# A minibinder for a Chloroflexota glutamine amidotransferase domain

The target was a glutamine amidotransferase domain-containing protein from Chloroflexota.

Target sequence: MKLGILKPLKPEDDAGIPGHGTEEDRFRRFFEQVNAPFTIQLYDVTQGEFPASPNECDAYLISGSDQGVYDNEPWIPVLAQFIRDCYAAQRKMVGICFGHQMLAHTLGGHTEKSHKGWGLGLREIELVSSKAWMTPPLDNLQLNFAHQDQVIHLPPNAELLATNDFCPNIAFSIGNQVFGLQAHPEINNPFMEAIVDYMESRLDDAAYQEAINTLSAQPDSRPVAQWIVNFLQQPSPEEAMAS

Starting binder: MTEDEKKLLEKLEEIVEKNPEYKDLLELYKLAVENGGFSSLMILVYRELVAAEKGEASGSSFEDAKKIYDEYKKKQ

In silico complex, binder last:
């Protein structure tokens, strides 16, 4: 299986916190936790690197960005159209953080900057639905968050999978084709701490301390890596008919 | 014209002011978006915007854009 990672993170933003690797490094380590059976090809969409067509990869993952879906960057409308073409071509897509927001926004939902401010640190997530690909099952889920925007309305054909008080639309699916997750399962606690420290001047003291204090627990990174692998390995309509 | 197509059109118009070799691409894109968007043409246009910002504009992509548009017209 060939997984295309569409990276909407500008090179200068990817280098913004030294000593913690790149977005590519984080996703490769994330998937290595479960010996994911795919090859990764990265596309730097902010630099004009896109697949030639939806069929170039077997599936796509859209990663994070420092931009909002509503920003005036010329690659955003191009990515939106590529998402629509992938959806029409029945390509599986996973969206993480900005990618979650972009999938929702493009496919009939709505994303805004939240009046609730920054979601930062390791936070509890309530699972409100389950899918066969969400194996191993978890009663409680904790993942790192770093976002100011939220999906406000899910696409009309989406199913809500996860929620909490701060972010009602943490995860959703559209059939077996789309999985969106607001959290960062690829971010470990050392990097999350670096993010919070980098943002300290933009936070009040209580928000800073609350985010730092969350990092005494560990994220459920490995189970979620397995969920994404299982999701991406779901049979095509042709394979399902053969069974 | 979709809002996404309009946003990209505005960027292309801005860059043509300083890069007149893209005038034919601009006119082709305007014609194409009257009939709806397709990502292959939008991707090609965006790659030319990036190349122009780097001073690497060539104009060689117009033939590829024309092939994309001509295939689109055959489906009309």
């Amino acid at each position: 299986m060939k997984l295309g990672i569409l990276k909407p993170l500008k090179p200068e933003d990817d280098a913004g916190i030294p000593g913690h690797g790149t977005e590519e490094d984080r996703f490769r380590r994330f998937f290595e936790q479960v010996n994911a059976p795919f090859t990764i090809q990265l596309y730097d969409v902010t630099q004009g690197e896109f697949p030639a067509s939806p069929n170039e990869c077997d599936a796509y993952l859209i990663s994070g960005s420092d931009q909002g879906v509503y920003d005036n960057e010329p690659w955003i409308p191009v990515l939106a159209q590529f998402i629509r073409d992938c959806y029409a071509a029945q390509r599986k897509m996973v969206g993480i953080c900005f990618g979650h927001q972009m999938l929702a926004h493009t496919l009939g939902g709505h994303t805004e900057k939240s009046h609730k401010g920054w979601g930062l640190g390791l936070r509890e997530i309530e699972l409100v639905s389950s899918k066969a690909w969400m194996t191993p099952p978890l009663d409680n889920l904790q993942l790192n968050f770093a976002h100011q925007d939220q999906v406000i309305h899910l696409p009309p054909n989406a199913e809500l999978l996860a929620t909490n008080d701060f972010c009602p639309n943490i995860a959703f699916s559209i059939g077996n084709q789309v999985f969106g997750l607001q959290a960062h399962p690829e971010i470990n606690n050392p990097f999350m701490e670096a993010i919070v420290d980098y943002m300290e001047s933009r936070l009040d003291d209580a928000a800073y301390q609350e985010a730092i204090n969350t990092l005494s627990a560990q994220p459920d990174s490995r189970p979620v890596a397995q969920w994404i692998v299982n999701f991406l390995q779901q049979p095509s309509p042709e394979e399902a008919m053969a069974s | 014209m979709t809002e996404d197509e309009k946003k990209l059109l505005e960027k292309l118009e801005e860059i043509v002011e300083k890069n007149p070799e893209y005038k034919d691409l601009l006119e082709l894109y305007k014609l194409a978006v009257e009939n709806g968007g397709f990502s292959s043409l939008m991707i090609l246009v965006y790659r030319e915007l990036v190349a122009a910002e780097k001073g690497e504009a060539s104009g060689s992509s117009f033939e590829d854009a024309k092939k994309i548009y001509d295939e689109y017209k055959k489906k009309q």

All structures and binding effects described here were computed, and none was measured.

## Helix 3 and the target loop around G48

Given K11->A/V50->A, the first mutant was expected to fall far short of the starting design in binding the target. K11, on binder helix 1, had rested against the target's P74, and V50, on helix 3, against its Q47. Alanine hardly reached the first and lost the second, although the pair could not show which truncation mattered.

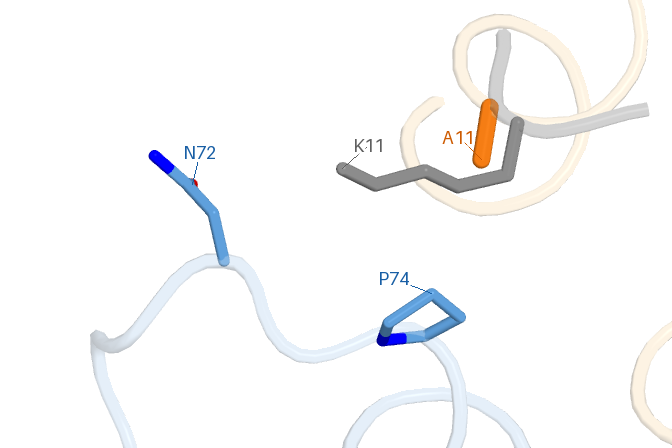
K11->A near the target's N72 and P74, with the old side chain gray, the new one orange and target residues blue. Dashes in these pictures mark polar contacts in a single prediction; the description keeps to bonds found in a majority of the models.

Y46->F/V50->L was a predicted gain for binding and became the best design so far. Phenylalanine kept the ring against the target's T46, G48, P74, W75 and V78, but gave up a contact with F50 and the hydrogen bond to the T46 backbone. Leucine still lay against target Q47, where its longer nonpolar side chain may have fitted better.

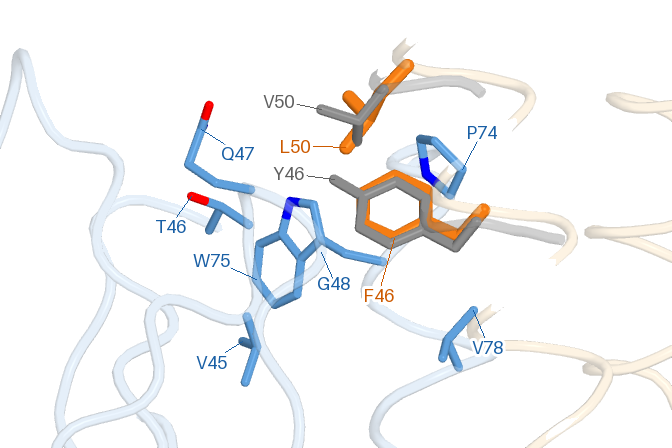
Y46->F/V50->L among the target's T46, Q47, G48, P74, W75 and V78.

The I43->V/L49->Q mutant was predicted to bind much less avidly than the best design so far. On helix 3, I43 had covered the target's F50 and V78, while L49 only grazed P74. Both mutations reduced nonpolar surface, but the mutant could not be placed reliably on the target, so no new contacts could explain the drop.

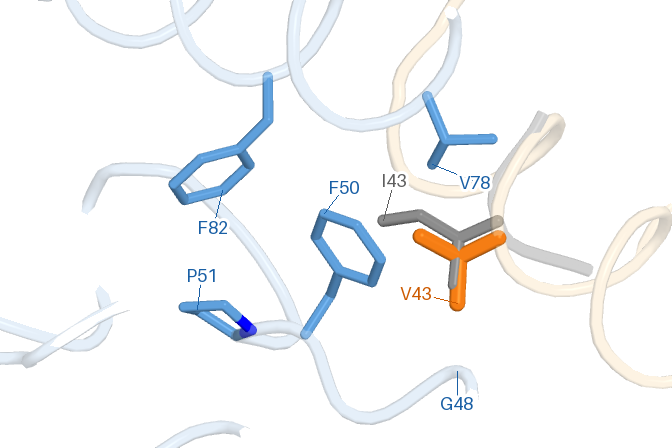
I43->V beside the target's F50, V78 and F82.

The computed effect of D4->V/R47->E was strongly unfavorable. D4, on helix 1, had touched the target's P77 and formed a salt bridge with R84, while binder R47 lay against G48 and hydrogen-bonded to its backbone. The mutant's placement was uncertain, but valine cannot form a salt bridge, and glutamate cannot donate a hydrogen bond as arginine does.

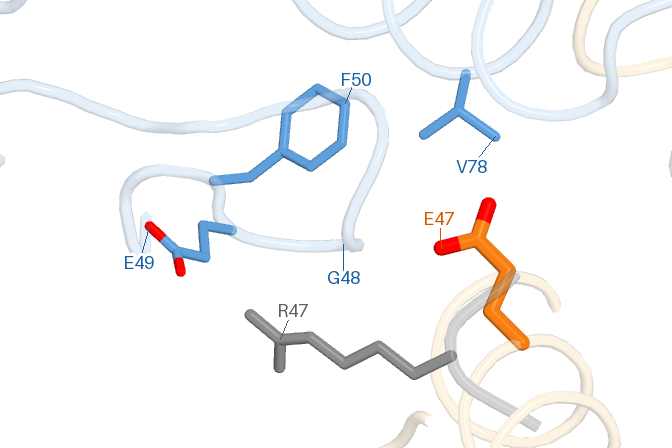
R47->E near the target's G48, E49 and F50, with the mutant superimposed on the earlier design's pose.

## The target helix from P74 to D85

With D4->Y/I43->N, predicted binding fell well below that of the best design so far. Tyrosine traded the R84 salt bridge for contacts with the target's I76, P77, A80, M102 and H105. Asparagine stayed on target F50 and V78 and added a hydrogen bond to the G48 backbone. Binder K7 bonded to the target's Y70 backbone and M42 met P77, while L8 left V78. These additions apparently could not make up for the lost charge pair, a polar amide in a greasy patch, or both.

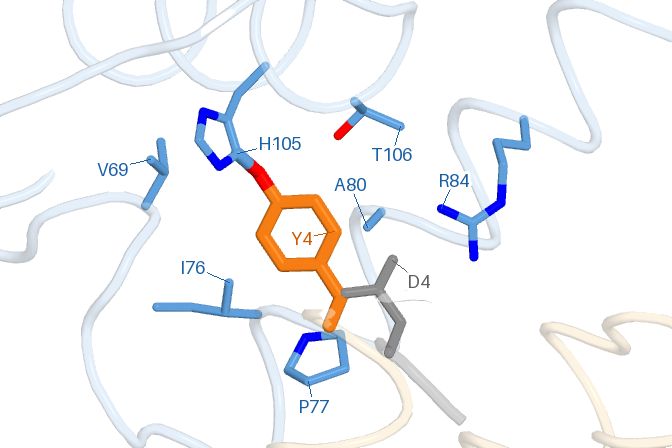
D4->Y among the target's I76, P77, A80, R84 and H105.

S39->N/L49->Y was a large predicted loss for binding. S39, on helix 3, had nestled against the target's Q81 and F82 and hydrogen-bonded to D85 through both backbone and side chain. Asparagine kept the packing but replaced those bonds with one to the F82 backbone, while Y49 leaned on target P74. Losing the D85 anchor was a plausible cause, though the tyrosine may have contributed.

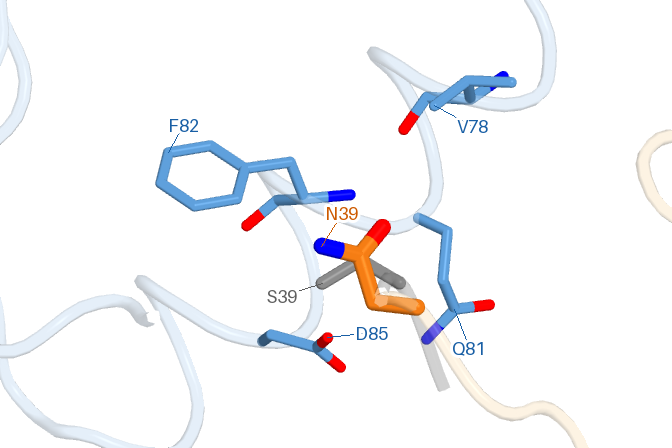
S39->N beside the target's Q81, F82 and D85.

## The rim at Q47 and the patch around V78

The L49->M/L50->E mutant was expected to bind far less avidly than the best design so far. Methionine, like leucine, only brushed the target's P74, but glutamate lost the steady contact with Q47. A carboxylate prefers water and was probably a poor substitute for leucine at this edge.

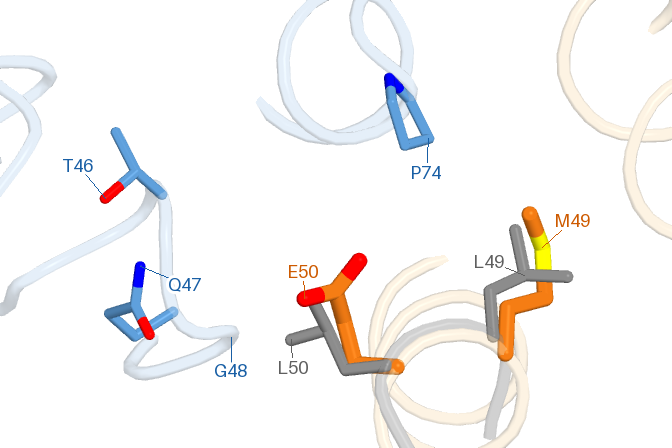
L49->M/L50->E near the target's Q47 and P74.

For I43->V/L50->H, the modelled effect was again strongly unfavorable. Valine still reached the target's F50 and V78, and histidine both lay against Q47 and hydrogen-bonded to it. The contacts alone did not explain the result, though valine may have filled the patch less well, or a polar ring may have suited the rim less than leucine.

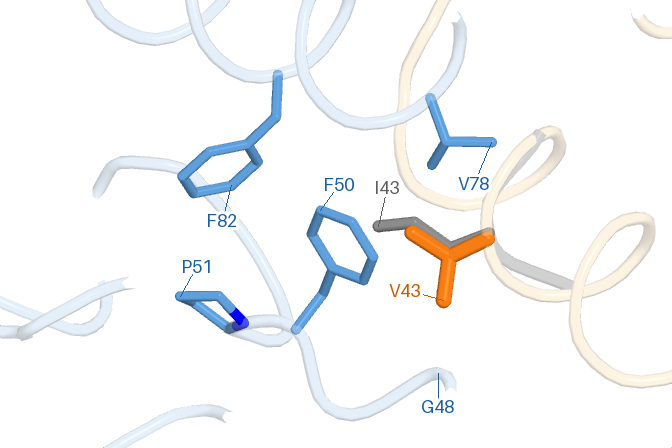
I43->V against the target's F50 and V78.

Given L8->M/F46->Y, the mutant was expected to fall short of the best design so far. Tyrosine restored the hydrogen bond to the target's T46 backbone. On helix 1, methionine left the target's V78, where L8 had sat, for P74 and P77, and binder M42 also picked up P77. That shift away from V78 may have outweighed the recovered bond.

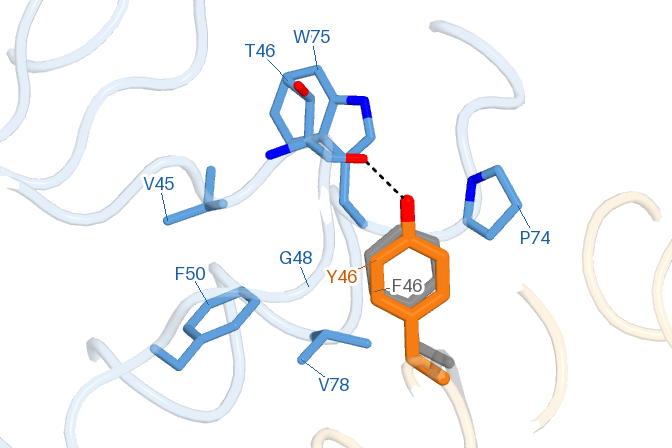
F46->Y among the target's T46, G48, P74, W75 and V78.

R47->M/L50->E was computed to be a heavy loss for binding, and the mutant found no dependable position on the target. Methionine could not reproduce arginine's hydrogen bond to the target's G48 backbone, and glutamate again replaced the leucine that had covered Q47. Either could have been responsible.

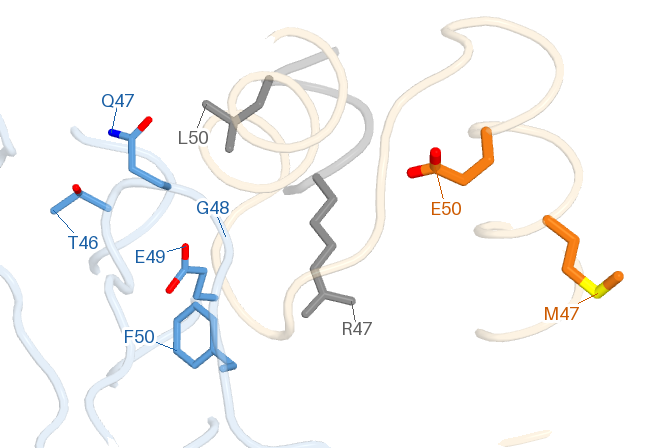
R47->M/L50->E near the target's Q47, G48 and E49, with the mutant overlaid on the earlier design's pose.

The F38->Q/I43->L mutant was predicted to bind about as well as the best design so far, and was not carried forward. F38, in a binder loop, had only skimmed the target's Q81 and D85, and glutamine made no lasting contact. Leucine kept isoleucine's hold on target F50 and V78, suggesting that a nonpolar side chain of equal size could serve. Binder L8 gained P74 and P77 and M42 gained P77, while S39 lost F82 and its backbone bond to D85.

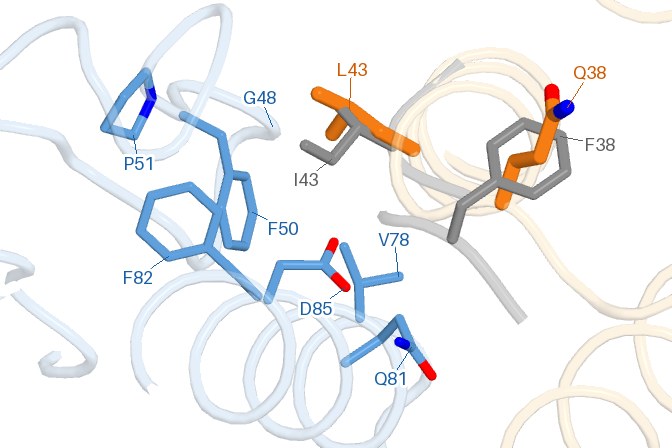
F38->Q/I43->L beside the target's F50, V78, Q81 and D85.

L49->A/L50->G had a strongly unfavorable predicted effect. The leucines had offered a faint touch on the target's P74 and a steady one on Q47, and without them the binding geometry was uncertain. Glycine has no side chain to cover Q47 and may also have loosened helix 3.

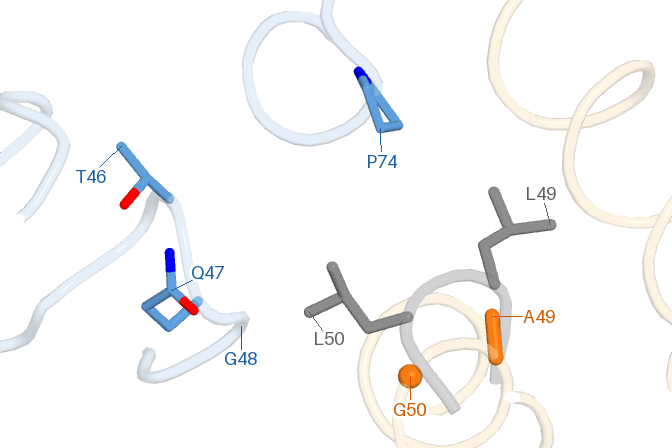
L49->A/L50->G near the target's Q47 and P74.

## Helix 1 and the aromatic ring at position 46

With K11->A/F46->Y, the mutant was expected to surpass the best design so far, and it took that place. K11 had by then been only grazing the target's N72 and P74, so alanine gave up little. Tyrosine kept the ring's contacts and regained the hydrogen bond to the target's T46 backbone, this time with L8 intact. That bond was an attractive explanation, but the mutations were not separated.

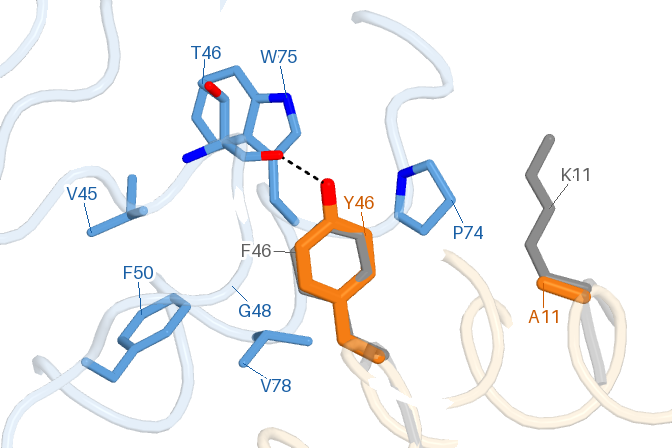
K11->A/F46->Y near the target's T46, G48, P74, W75 and V78.

D4->E/Y46->F was a large predicted loss against this new best design. Glutamate kept the target's P77 and the R84 salt bridge and also reached A80. Phenylalanine retained the ring packing but lost the bond to the target's T46. The hydroxyl probably helped in this setting, although phenylalanine had been part of an earlier gain and glutamate could share the blame.

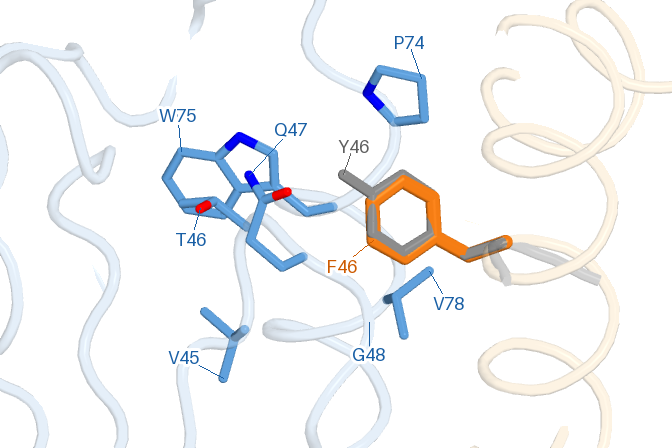
Y46->F beside the target's T46, G48, W75 and V78.

The D4->E/L49->Y mutant was predicted to bind less avidly than the best design so far. Glutamate again kept the salt bridge and added the target's A80, while Y49 and binder A11 both settled against P74. The added contacts offered no explanation for the decline.

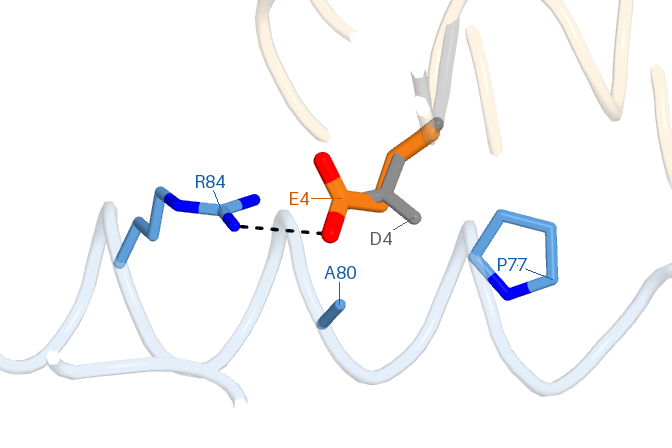
D4->E beside the target's P77, A80 and R84.

The computed effect of D4->E/K7->V was unfavorable. Glutamate made the same contacts as in the previous mutant. On helix 1, valine sat against the target's P77, which K7 had scarcely reached, and binder M42 met P77 too. Since the salt bridge survived, any cost of glutamate may have come from its extra length and flexibility.

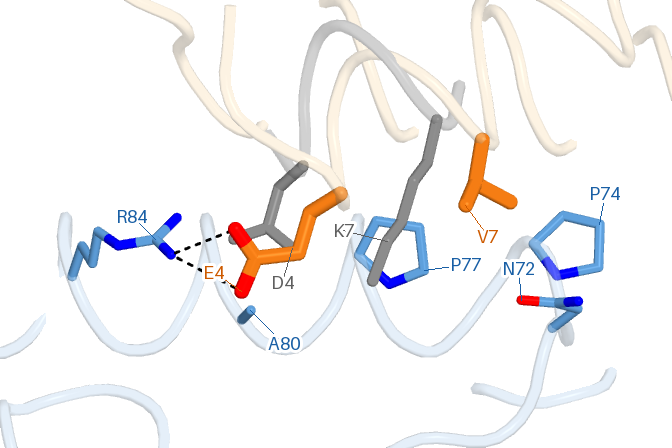
D4->E/K7->V around the target's P77, A80 and R84.

Given K7->V/L41->I, the mutant was expected to roughly equal the best design so far, which stayed in place. Valine again covered the target's P77, while position 41, on helix 3, made no steady contact with either side chain. Valine thus seemed tolerated, which pointed to glutamate as the liability in the previous mutant.

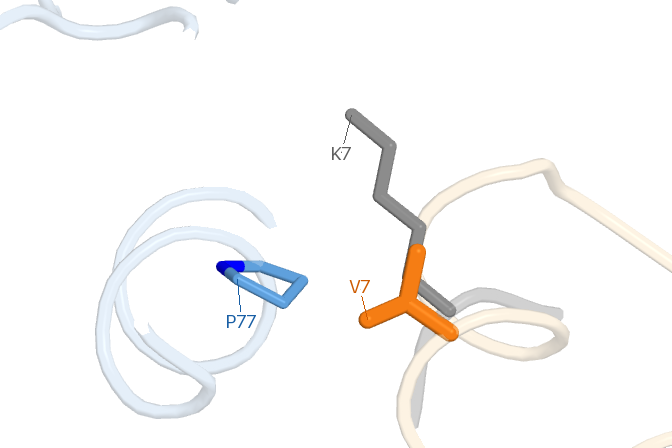
K7->V beside the target's P77.

D4->E/L49->F was a large predicted loss for binding. Glutamate once more paired with the target's R84 and touched P77 and A80, and phenylalanine pressed on P74 more than leucine had. As with tyrosine, a ring at position 49 brought contact without evident benefit, and the contacts did not account for the size of the drop.

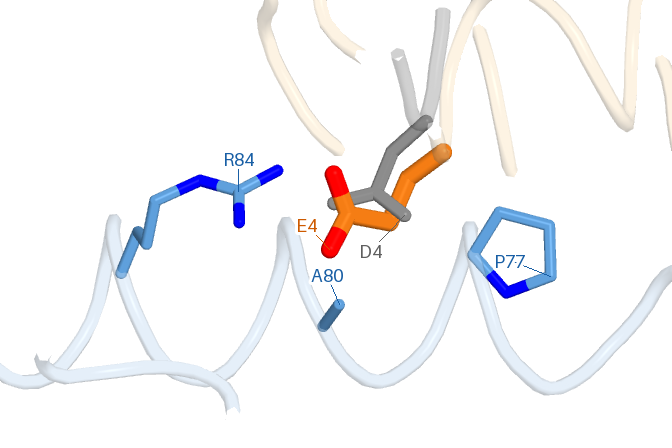
D4->E against the target's P77, A80 and R84.

## The whole interface

The best design overall came from the K11->A/F46->Y mutant and was predicted to bind far better than the start, with a confidently modelled interface. Because position 46 had returned to tyrosine, its net mutations were just K11->A/V50->L.

Final binder: MTEDEKKLLEALEEIVEKNPEYKDLLELYKLAVENGGFSSLMILVYRELLAAEKGEASGSSFEDAKKIYDEYKKKQ

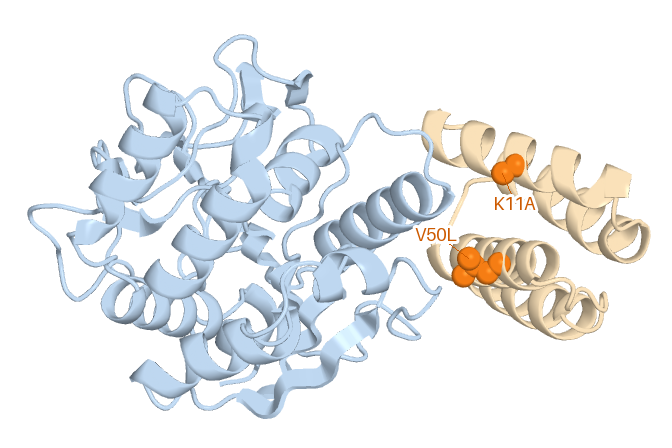
The final complex, with the target pale blue, the binder pale orange and the side chains that differ from the start as orange spheres.

This design differed from the very first mutant only in having leucine instead of alanine at position 50, yet the two fell far to either side of the start in predicted binding. That was the clearest evidence for any single position.

The predictions favored a nonpolar core on the target's V78, built from binder L8, M42, an isoleucine or leucine at 43, and an aromatic ring at 46, preferably a tyrosine bonded to the target's T46 backbone. Around it they favored leucine at 50 against target Q47, arginine at 47 bonded to the G48 backbone, serine at 39 bonded to D85, and aspartate at 4 paired with R84. Binder positions 7, 11, 38 and 41 appeared more forgiving.

The modelled losses, all from paired mutations, argued against tiny, polar or acidic residues at binder position 50, smaller or polar ones at 43, and replacing D4, even with glutamate. Every mutant that replaced L8, S39, R47 or L49 also fared worse, and extra contacts around the target's P74 and P77 did not reliably improve predicted binding.